# Mutating a minibinder against an Agrococcus Hsp90 activator-like protein

The target is the Activator of Hsp90 ATPase homologue 1/2-like C-terminal domain-containing protein from Agrococcus.

Target sequence: MGEQLRIPDDIEHAEVIGFVEMTTDALWPLWTTAEGLERWWWPMFDDTRYEIDGREGGSYRIQTGDGGFGVQGRYLQLDEGERIAQSWIWLSGDDQGAREELVTIDFAEVEGGVRIVVRQTAPIDEVDDFQQGWQDCLTRLEELVDD

Starting binder: ARLARRARYLFFGQLRIYVKFLKRQLRANPSAASRASFEELLRIFYRKFVEAGMDPEKIDDFFDWVDR

Predicted complex (target, then binder):
């Protein structure tokens, strides 16, 4: 069992809680594979490319077409069915931001499905916007059960 | 139906963070090329929002916010 990467309590961060009527076995590839992510990630950008190496130490890159908006990072921790920790660096075309954020996703089996808790480091004036963004993404993920 | 559902999933929060990120980069390292890239990205956002069938009032609100 590896050491868990946690956002320290005194660091500002977004936190969003979601729930899906799935098993963790069904949910895990939706977060760790290109085929899975393209079903629910950024649904307005259907020209998005997903380059996902879904193992600990693997890199990921998700970027819209046409010189687009995107994100890249590494999977710092992958405890299957329980936890993802990944770094997060914004992309704009060939440029990347200087700031590297930490994102953690915790999965817990509960009655009827899986509770998902997403946390992401963010400056205080960005926390609300990140929470809205993650909530919108998780809403799409939650609705995949209806597909 | 999938395109119509796509319009329901507004993630302006993440796009607002991205815009703030780009504005900080422009302020730190201004150039004509960086401004042109930023403006082109905003045109791509606009096109994507329209193609997704988003509420025109919400589109206007987003770009009004960008202009502040």
């Amino acid at each position: 069992m590896g050491e868990q990467l946690r956002i320290p309590d005194d660091i500002e961060h977004a936190e969003v809680i979601g729930f899906v009527e799935m098993t963790t076995d069904a949910l895990w590839p939706l977060w760790t594979t290109a085929e899975g992510l393209e079903r629910w990630w950024w649904p307005m950008f259907d020209d998005t490319r997903y380059e996902i190496d879904g193992r600990e130490g693997g890199s990921y890159r998700i970027q819209t077409g046409d010189g687009g908006f995107g994100v890249q990072g590494r999977y710092l921790q992958l405890d299957e069915g329980e936890r993802i920790a990944q770094s997060w660096i914004w992309l704009s075309g060939d440029d990347q931001g200087a700031r590297e954020e930490l994102v953690t996703i915790d999965f817990a089996e509960v009655e009827g499905g899986v509770r998902i808790v997403v946390r992401q480091t963010a400056p205080i004036d960005e926390v609300d916007d990140f929470q809205q963004g993650w909530q919108d993404c998780l809403t799409r993920l939650e609705e995949l059960v209806d597909d | 139906a999938r395109l119509a559902r796509r319009a329901r999933y507004l993630f302006f929060g993440q796009l607002r963070i991205y815009v703030k990120f780009l504005k900080r980069q422009l302020r730190a390292n201004p150039s004509a090329a960086s401004r042109a890239s930023f403006e082109e990205l905003l045109r791509i956002f606009y096109r994507k929002f329209v193609e997704a069938g988003m509420d025109p009032e919400k589109i206007d609100d987003f770009f009004d916010w960008v202009d502040r």

Every structure and every mutation's effect here is a computed prediction, not a measurement.

## Round 1: Arg8Lys

The Arg8Lys variant's predicted grip is about the same as before. From this binder loop, either side chain forms a salt bridge with target Glu143, which probably makes them interchangeable. The starting design remains the current lead.

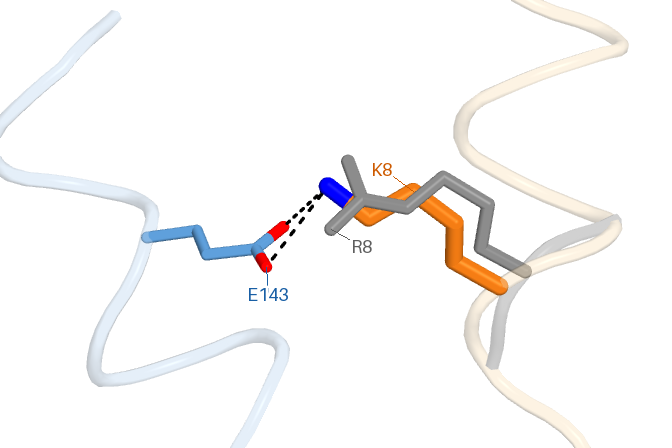
Arg8Lys beside target Glu143, with the old side chain gray, the new one orange and the target residue blue. Dashes in these pictures mark polar contacts in a single prediction; the text goes by what most predictions agree on, which may be fewer bonds.

## Round 2: Arg2Lys/Arg16Glu/Phe21Leu

Set against the current lead, the computed affinity of Arg2Lys/Arg16Glu/Phe21Leu comes out behind. No reliable pose emerges, but Arg16Glu would turn a salt bridge with target Asp129 into repulsion. Phe21Leu, also in the binder's first helix, takes a ring away from target Trp90.

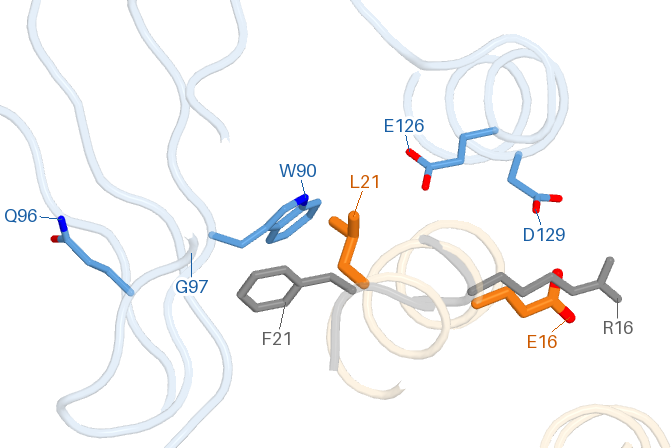
Phe21Leu and Arg16Glu, laid onto the earlier pose, with target Trp90, Gly97 and Asp129.

## Round 3: Arg2Asp/Lys48Asp

Under Arg2Asp/Lys48Asp, predicted affinity moves downward. The binder's placement becomes uncertain. Its Arg2 had no steady partner, whereas Lys48, in its second helix, paired with target Asp47, so that charge reversal is the likelier cause.

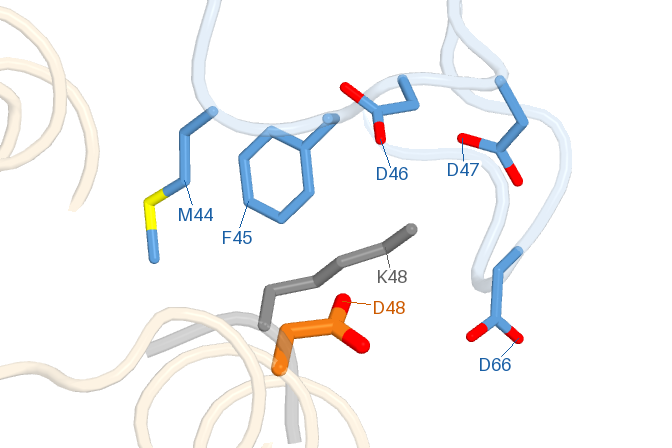
Lys48Asp with target Phe45, Asp46, Asp47 and Asp66.

## Round 4: Ile17Ala

Adding Ile17Ala is expected to make binding much tighter, and this becomes the current lead. In the first helix, isoleucine pressed against target Trp90, Glu126, Asp129 and Phe130; alanine rests against Phe130. Binder Arg24 now reaches target Pro123 and Asp125, suggesting that less bulk lets the helix seat better.

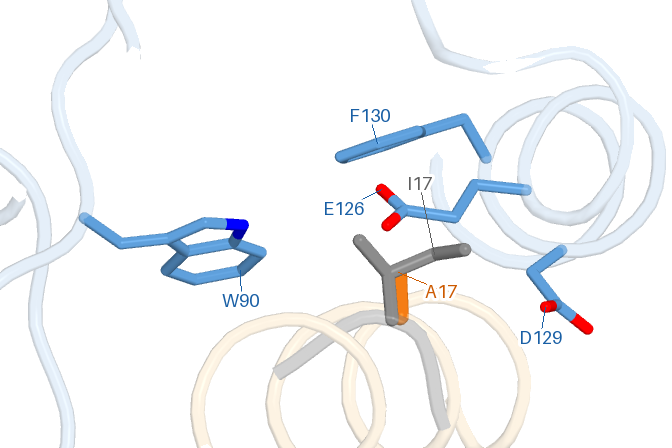
Ile17Ala with target Trp90, Glu126, Asp129 and Phe130.

## Round 5: Arg8Val/Ser37Ala

The Arg8Val/Ser37Ala variant's modelled grip is tighter, and both mutations are kept. Neither position steadily touches the target just before or after the change, so direct contacts don't explain the gain. Elsewhere, binder Tyr18 picks up hydrogen bonds to target Ser92.

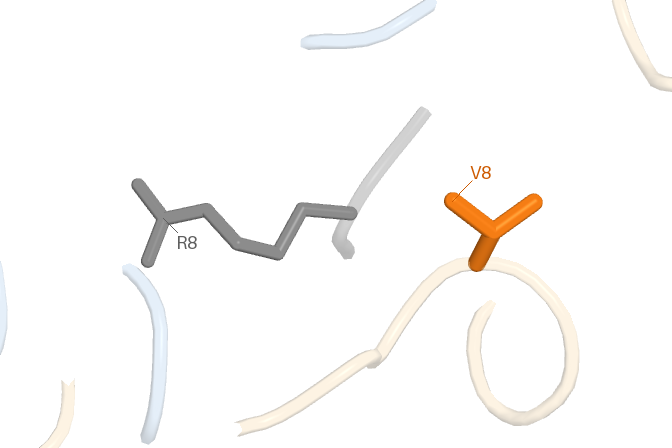
Arg8Val, with the old binder laid onto the new pose and no target residue near enough to draw.

## Round 6: Leu15Ile/Arg16Lys/Arg47Val

The predicted affinity of Leu15Ile/Arg16Lys/Arg47Val comes out far behind the current lead's. The binder shifts, and position 15 trades target Phe69 for target Phe45. Lysine only grazes target Asp129, where arginine made a salt bridge, and valine loses a hydrogen bond to target Asp66's backbone. Any of these could contribute.

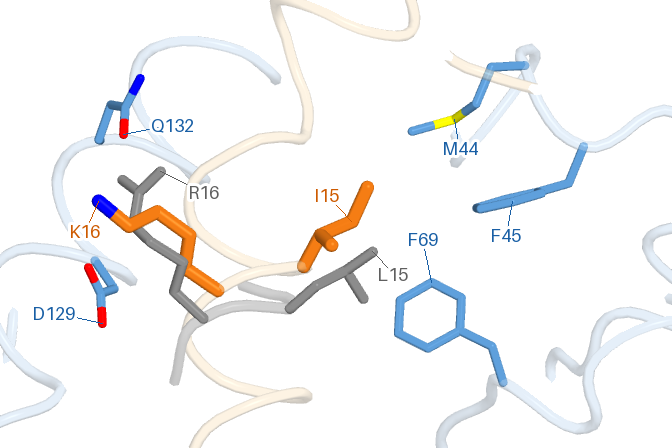
Leu15Ile and Arg16Lys with target Phe45, Phe69, Asp129 and Gln132.

## Round 7: Phe11Leu/Tyr18Arg/Ile44Phe

Under Phe11Leu/Tyr18Arg/Ile44Phe, computed affinity drops sharply. All three positions sat in the interface, and without a trustworthy new pose the cause is open. One suspect is the charged arginine replacing a ring that lay against target Trp90 and Leu91.

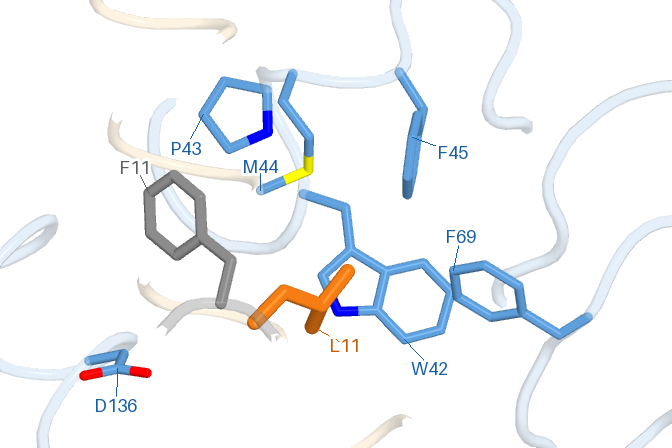
Phe11Leu with target Pro43, Met44 and Asp136.

## Round 8: Phe49Leu

Adding Phe49Leu is predicted to weaken binding. This second-helix ring leaned on target Phe45, and the smaller leucine finds no lasting contact, apparently falling short in this pose.

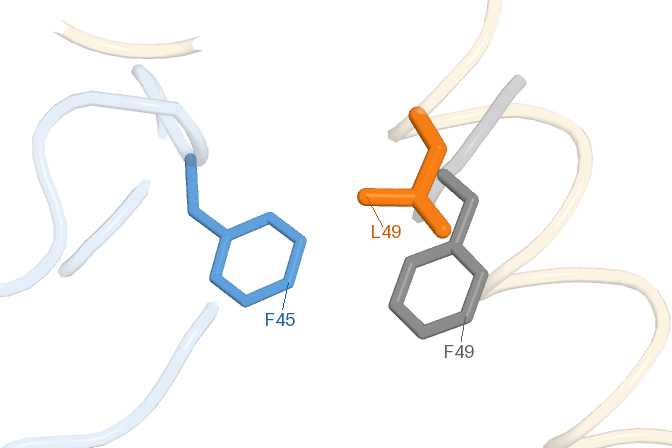
Phe49Leu with target Phe45.

## Round 9: Ala7His/Met54Val

The Ala7His/Met54Val variant's predicted grip is far looser. Both sites lie in binder loops. Histidine gains contact with target Arg140, but valine gives up methionine's packing against target Met44 and Phe45. Uncovering that greasy patch may be the cost, though histidine could share the blame.

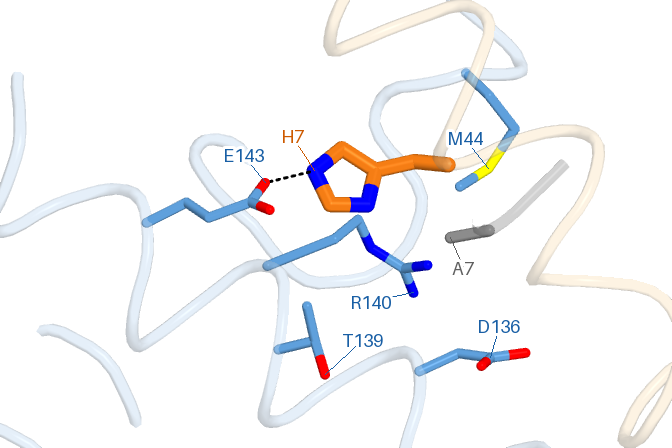
Ala7His, with the old binder laid onto the new pose, near target Thr139, Arg140 and Glu143.

## Round 10: Phe45Ile

Against the current lead, Phe45Ile comes out behind in modelled affinity. The binder's own Phe45, in its second helix, rested on target Phe69, which isoleucine hardly reaches. Binder Gln14 also loses its hydrogen bond to target Trp42, so the effect seems to spread.

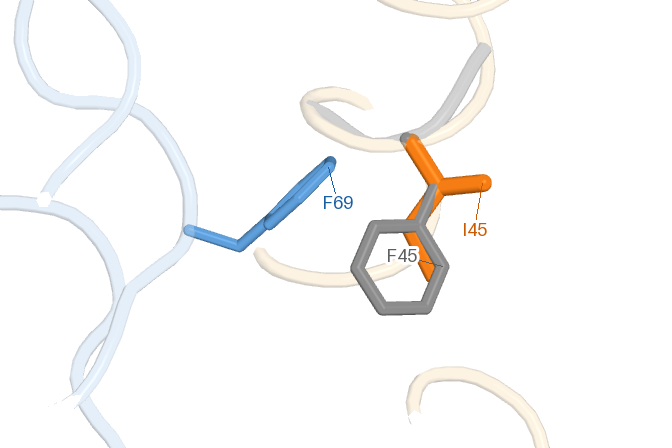
Binder mutation Phe45Ile with target Phe69.

## Round 11: Gln14Ser/Phe21Tyr/Lys48Leu

Under Gln14Ser/Phe21Tyr/Lys48Leu, predicted affinity falls steeply. The complex cannot be modelled with confidence, leaving only the old contacts as clues. Serine is probably too short for glutamine's hydrogen bond to target Trp42, and leucine cannot keep lysine's salt bridge to target Asp47.

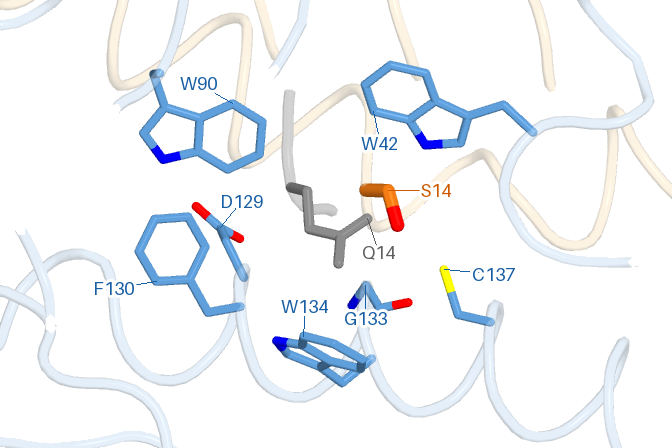
Gln14Ser with target Trp42, Phe130 and Gly133.

## Round 12: Met54Gln

Adding Met54Gln is expected to make binding weaker. The position loses touch with target Met44 and Phe45, and the binder shifts. Glutamine is about as long as methionine but polar, which suggests this patch needs hydrophobic character as well as reach.

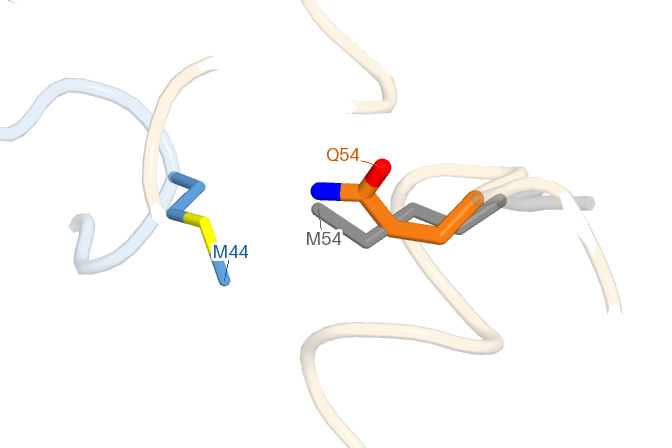
Met54Gln, with the old binder laid onto the new pose, beside target Met44.

## Round 13: Arg2Ser/Phe21Tyr/Leu41Gln

The Arg2Ser/Phe21Tyr/Leu41Gln variant's computed grip is looser. Tyrosine and glutamine add hydrogen bonds to the target backbone at Gly97 and Gly67, respectively, while binder Tyr18 loses its bonds to target Ser92. Polar groups must shed water to bind, and the new bonds may not repay that cost.

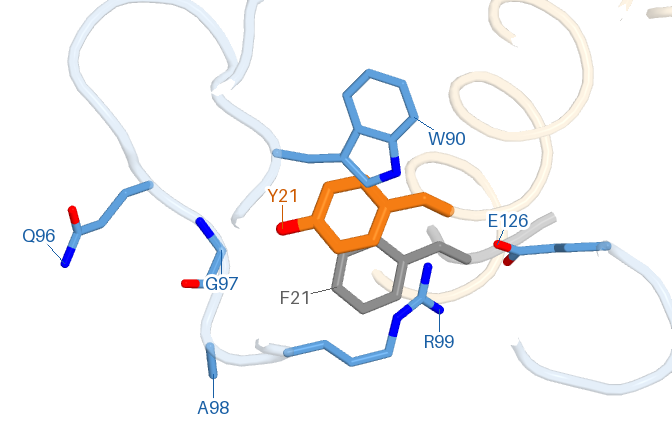
Phe21Tyr with target Trp90, Gly97 and Arg99.

## Round 14: Leu15Glu/Arg16Gln/Lys20Leu

The predicted affinity of Leu15Glu/Arg16Gln/Lys20Leu trails the current lead's by a wide margin. No dependable pose results. Plausibly the first helix suffers twice, losing its salt bridges to target Asp129 and presenting an acid to the nonpolar target Phe69.

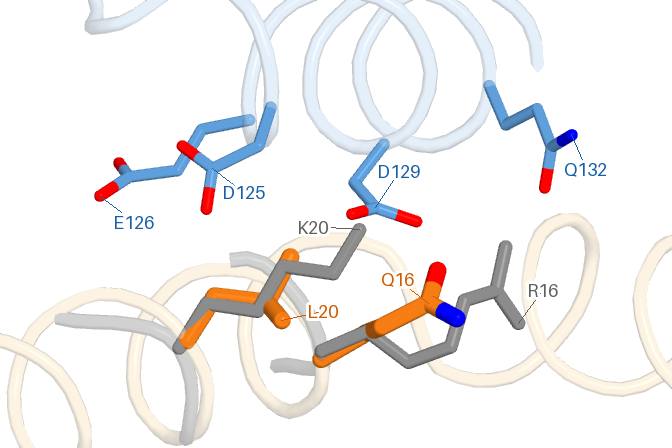
Lys20Leu and Arg16Gln, laid onto the earlier pose, with target Asp125, Glu126, Asp129 and Gln132.

## Round 15: Ala7Ser/Phe11Ile/Phe49Leu

Under Ala7Ser/Phe11Ile/Phe49Leu, modelled affinity moves upward, giving a new current lead. Where alanine had no steady partner, serine touches target Arg140 and hydrogen-bonds to Glu143. Position 11 leaves target Pro43 and Asp136, keeping Met44 and gaining Phe45. The binder shifts, and its Leu49 reaches target Phe45, which it missed in round 8. A mutation's value seems to depend on its company, and none can be credited alone.

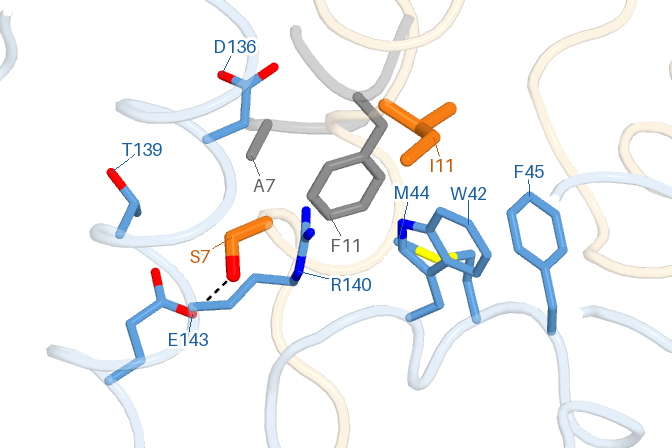
Phe11Ile and Ala7Ser with target Met44, Phe45, Arg140 and Glu143.

## Round 16: Lys20Arg/Phe21Tyr/Met54Gln

Adding Lys20Arg/Phe21Tyr/Met54Gln is predicted to weaken binding. Arginine keeps lysine's contacts, and tyrosine adds a hydrogen bond to target Arg99's backbone. Glutamine again lets go of target Met44, making it the main suspect given round 12.

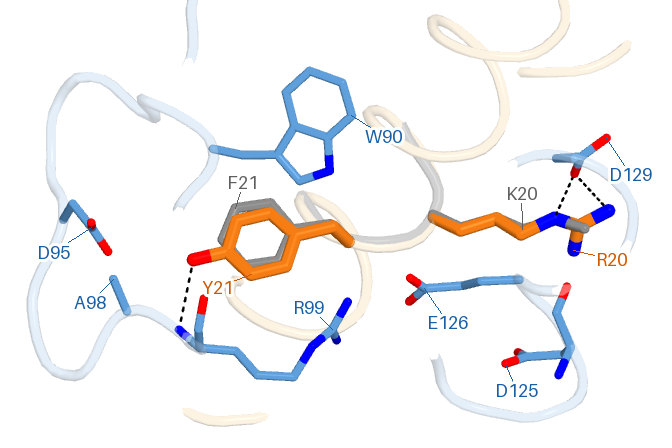
Phe21Tyr and Lys20Arg with target Trp90, Arg99, Asp125, Glu126 and Asp129.

## Round 17: Gln14Phe/Tyr18Phe/Leu41Gln

The Gln14Phe/Tyr18Phe/Leu41Gln variant's predicted grip is looser. Binder Phe14 nestles among target Trp41, Trp88, Phe130 and Trp134, and binder Gln41 bonds to target Gly67 and Ser92. However, positions 14 and 18 lose their hydrogen bonds to target Trp42 and Leu91, respectively. The extra packing apparently doesn't compensate for what is disturbed.

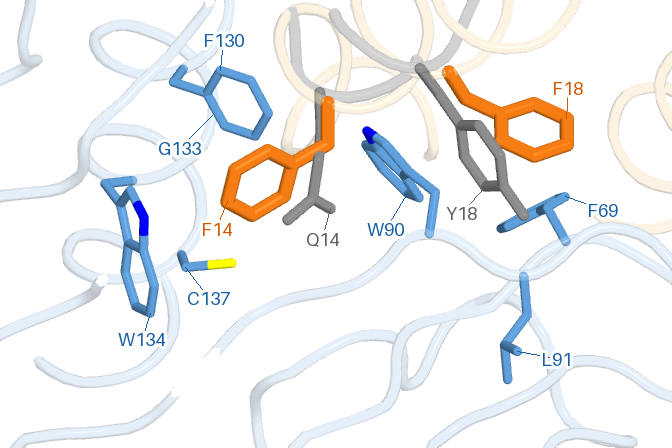
Gln14Phe and Tyr18Phe with target Phe69, Trp90, Leu91, Phe130 and Trp134.

## Round 18: Gly13Tyr

Set against the current lead, Gly13Tyr comes out far behind in computed affinity. Glycine just brushed the target helix carrying Asp129 and Gln132. Tyrosine presses on both, while binder Ser7 and Leu10 lose hydrogen bonds to target Glu143 and Arg140. The ring probably acts as a wedge between the helices.

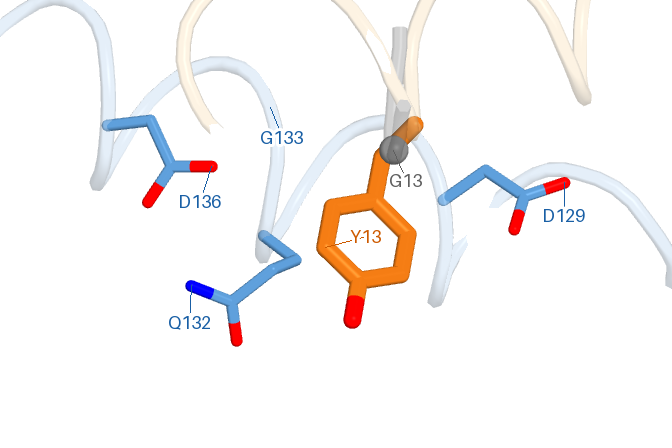
Gly13Tyr with target Asp129, Gln132, Gly133 and Asp136.

## Round 19: Tyr18Phe/Phe45Ile/Ala52Met

Under Tyr18Phe/Phe45Ile/Ala52Met, predicted affinity moves upward, and all three are kept. Binder Phe18 gives up the hydrogen bond to target Leu91 but lies against target Phe69, Trp90 and Ser92. Binder Ile45 packs against target Phe69, as it scarcely did in round 10. Like alanine, the second-helix methionine touches target Met44 and may cover it better, though its share of the gain isn't isolated.

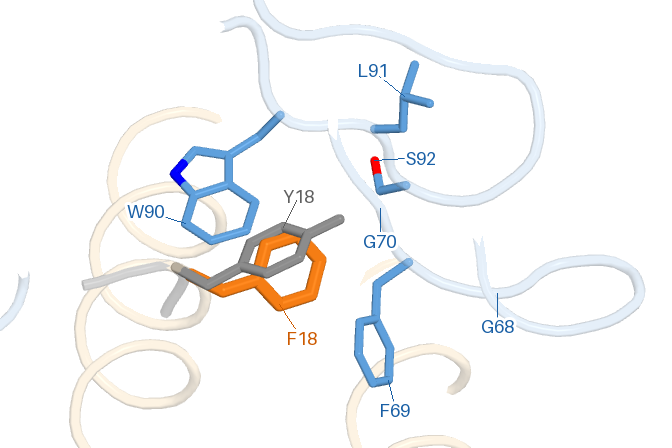
Tyr18Phe with target Phe69, Trp90, Leu91 and Ser92.

## What this target wants from a binder

The round 19 variant is the best overall, with a confidently modelled interface and predicted binding far stronger than the start's. It carries Ala7Ser/Arg8Val/Phe11Ile/Ile17Ala/Tyr18Phe/Ser37Ala/Phe45Ile/Phe49Leu/Ala52Met.

Final binder: ARLARRSVYLIFGQLRAFVKFLKRQLRANPSAASRAAFEELLRIIYRKLVEMGMDPEKIDDFFDWVDR

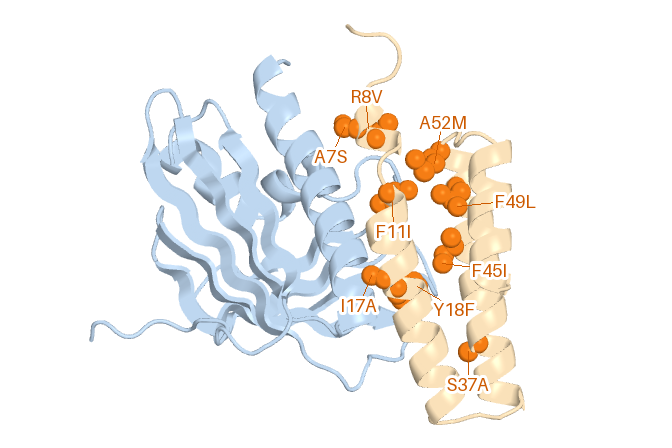
The final complex, with the target pale blue, the binder pale orange and side chains that differ from the start as orange spheres.

The predictions favor small residues where the binder's first helix meets the target helix around Phe130 and Gly133: glycine at 13 and alanine at 17, each supported by a single mutation with a large effect. Between them, they favor glutamine at 14, bonded to target Trp42.

They also favor positive charge facing the target's acids. Binder Arg16, Lys20 and Arg24 line target Asp125, Glu126 and Asp129, and binder Lys48 meets target Asp47. Separately, a small polar serine at 7 suits target Glu143.

The target's greasy surfaces appear to want nonpolar cover. That means rings at binder 18 and 21 for target Trp90, aliphatic side chains at 15, 44 and 45 for target Phe69, and isoleucine at 11 and methionine at 52 for target Met44. Methionine is also preferred at 54.

The predictions argue against bulk at 13 or 17, removing or reversing those positive charges, and trading nonpolar side chains for polar ones at 21, 41 or 54, though of these three only 54 is tested alone. Avoid shrinking binder Phe45 or Phe49 in isolation, since each smaller replacement is favored only alongside other mutations.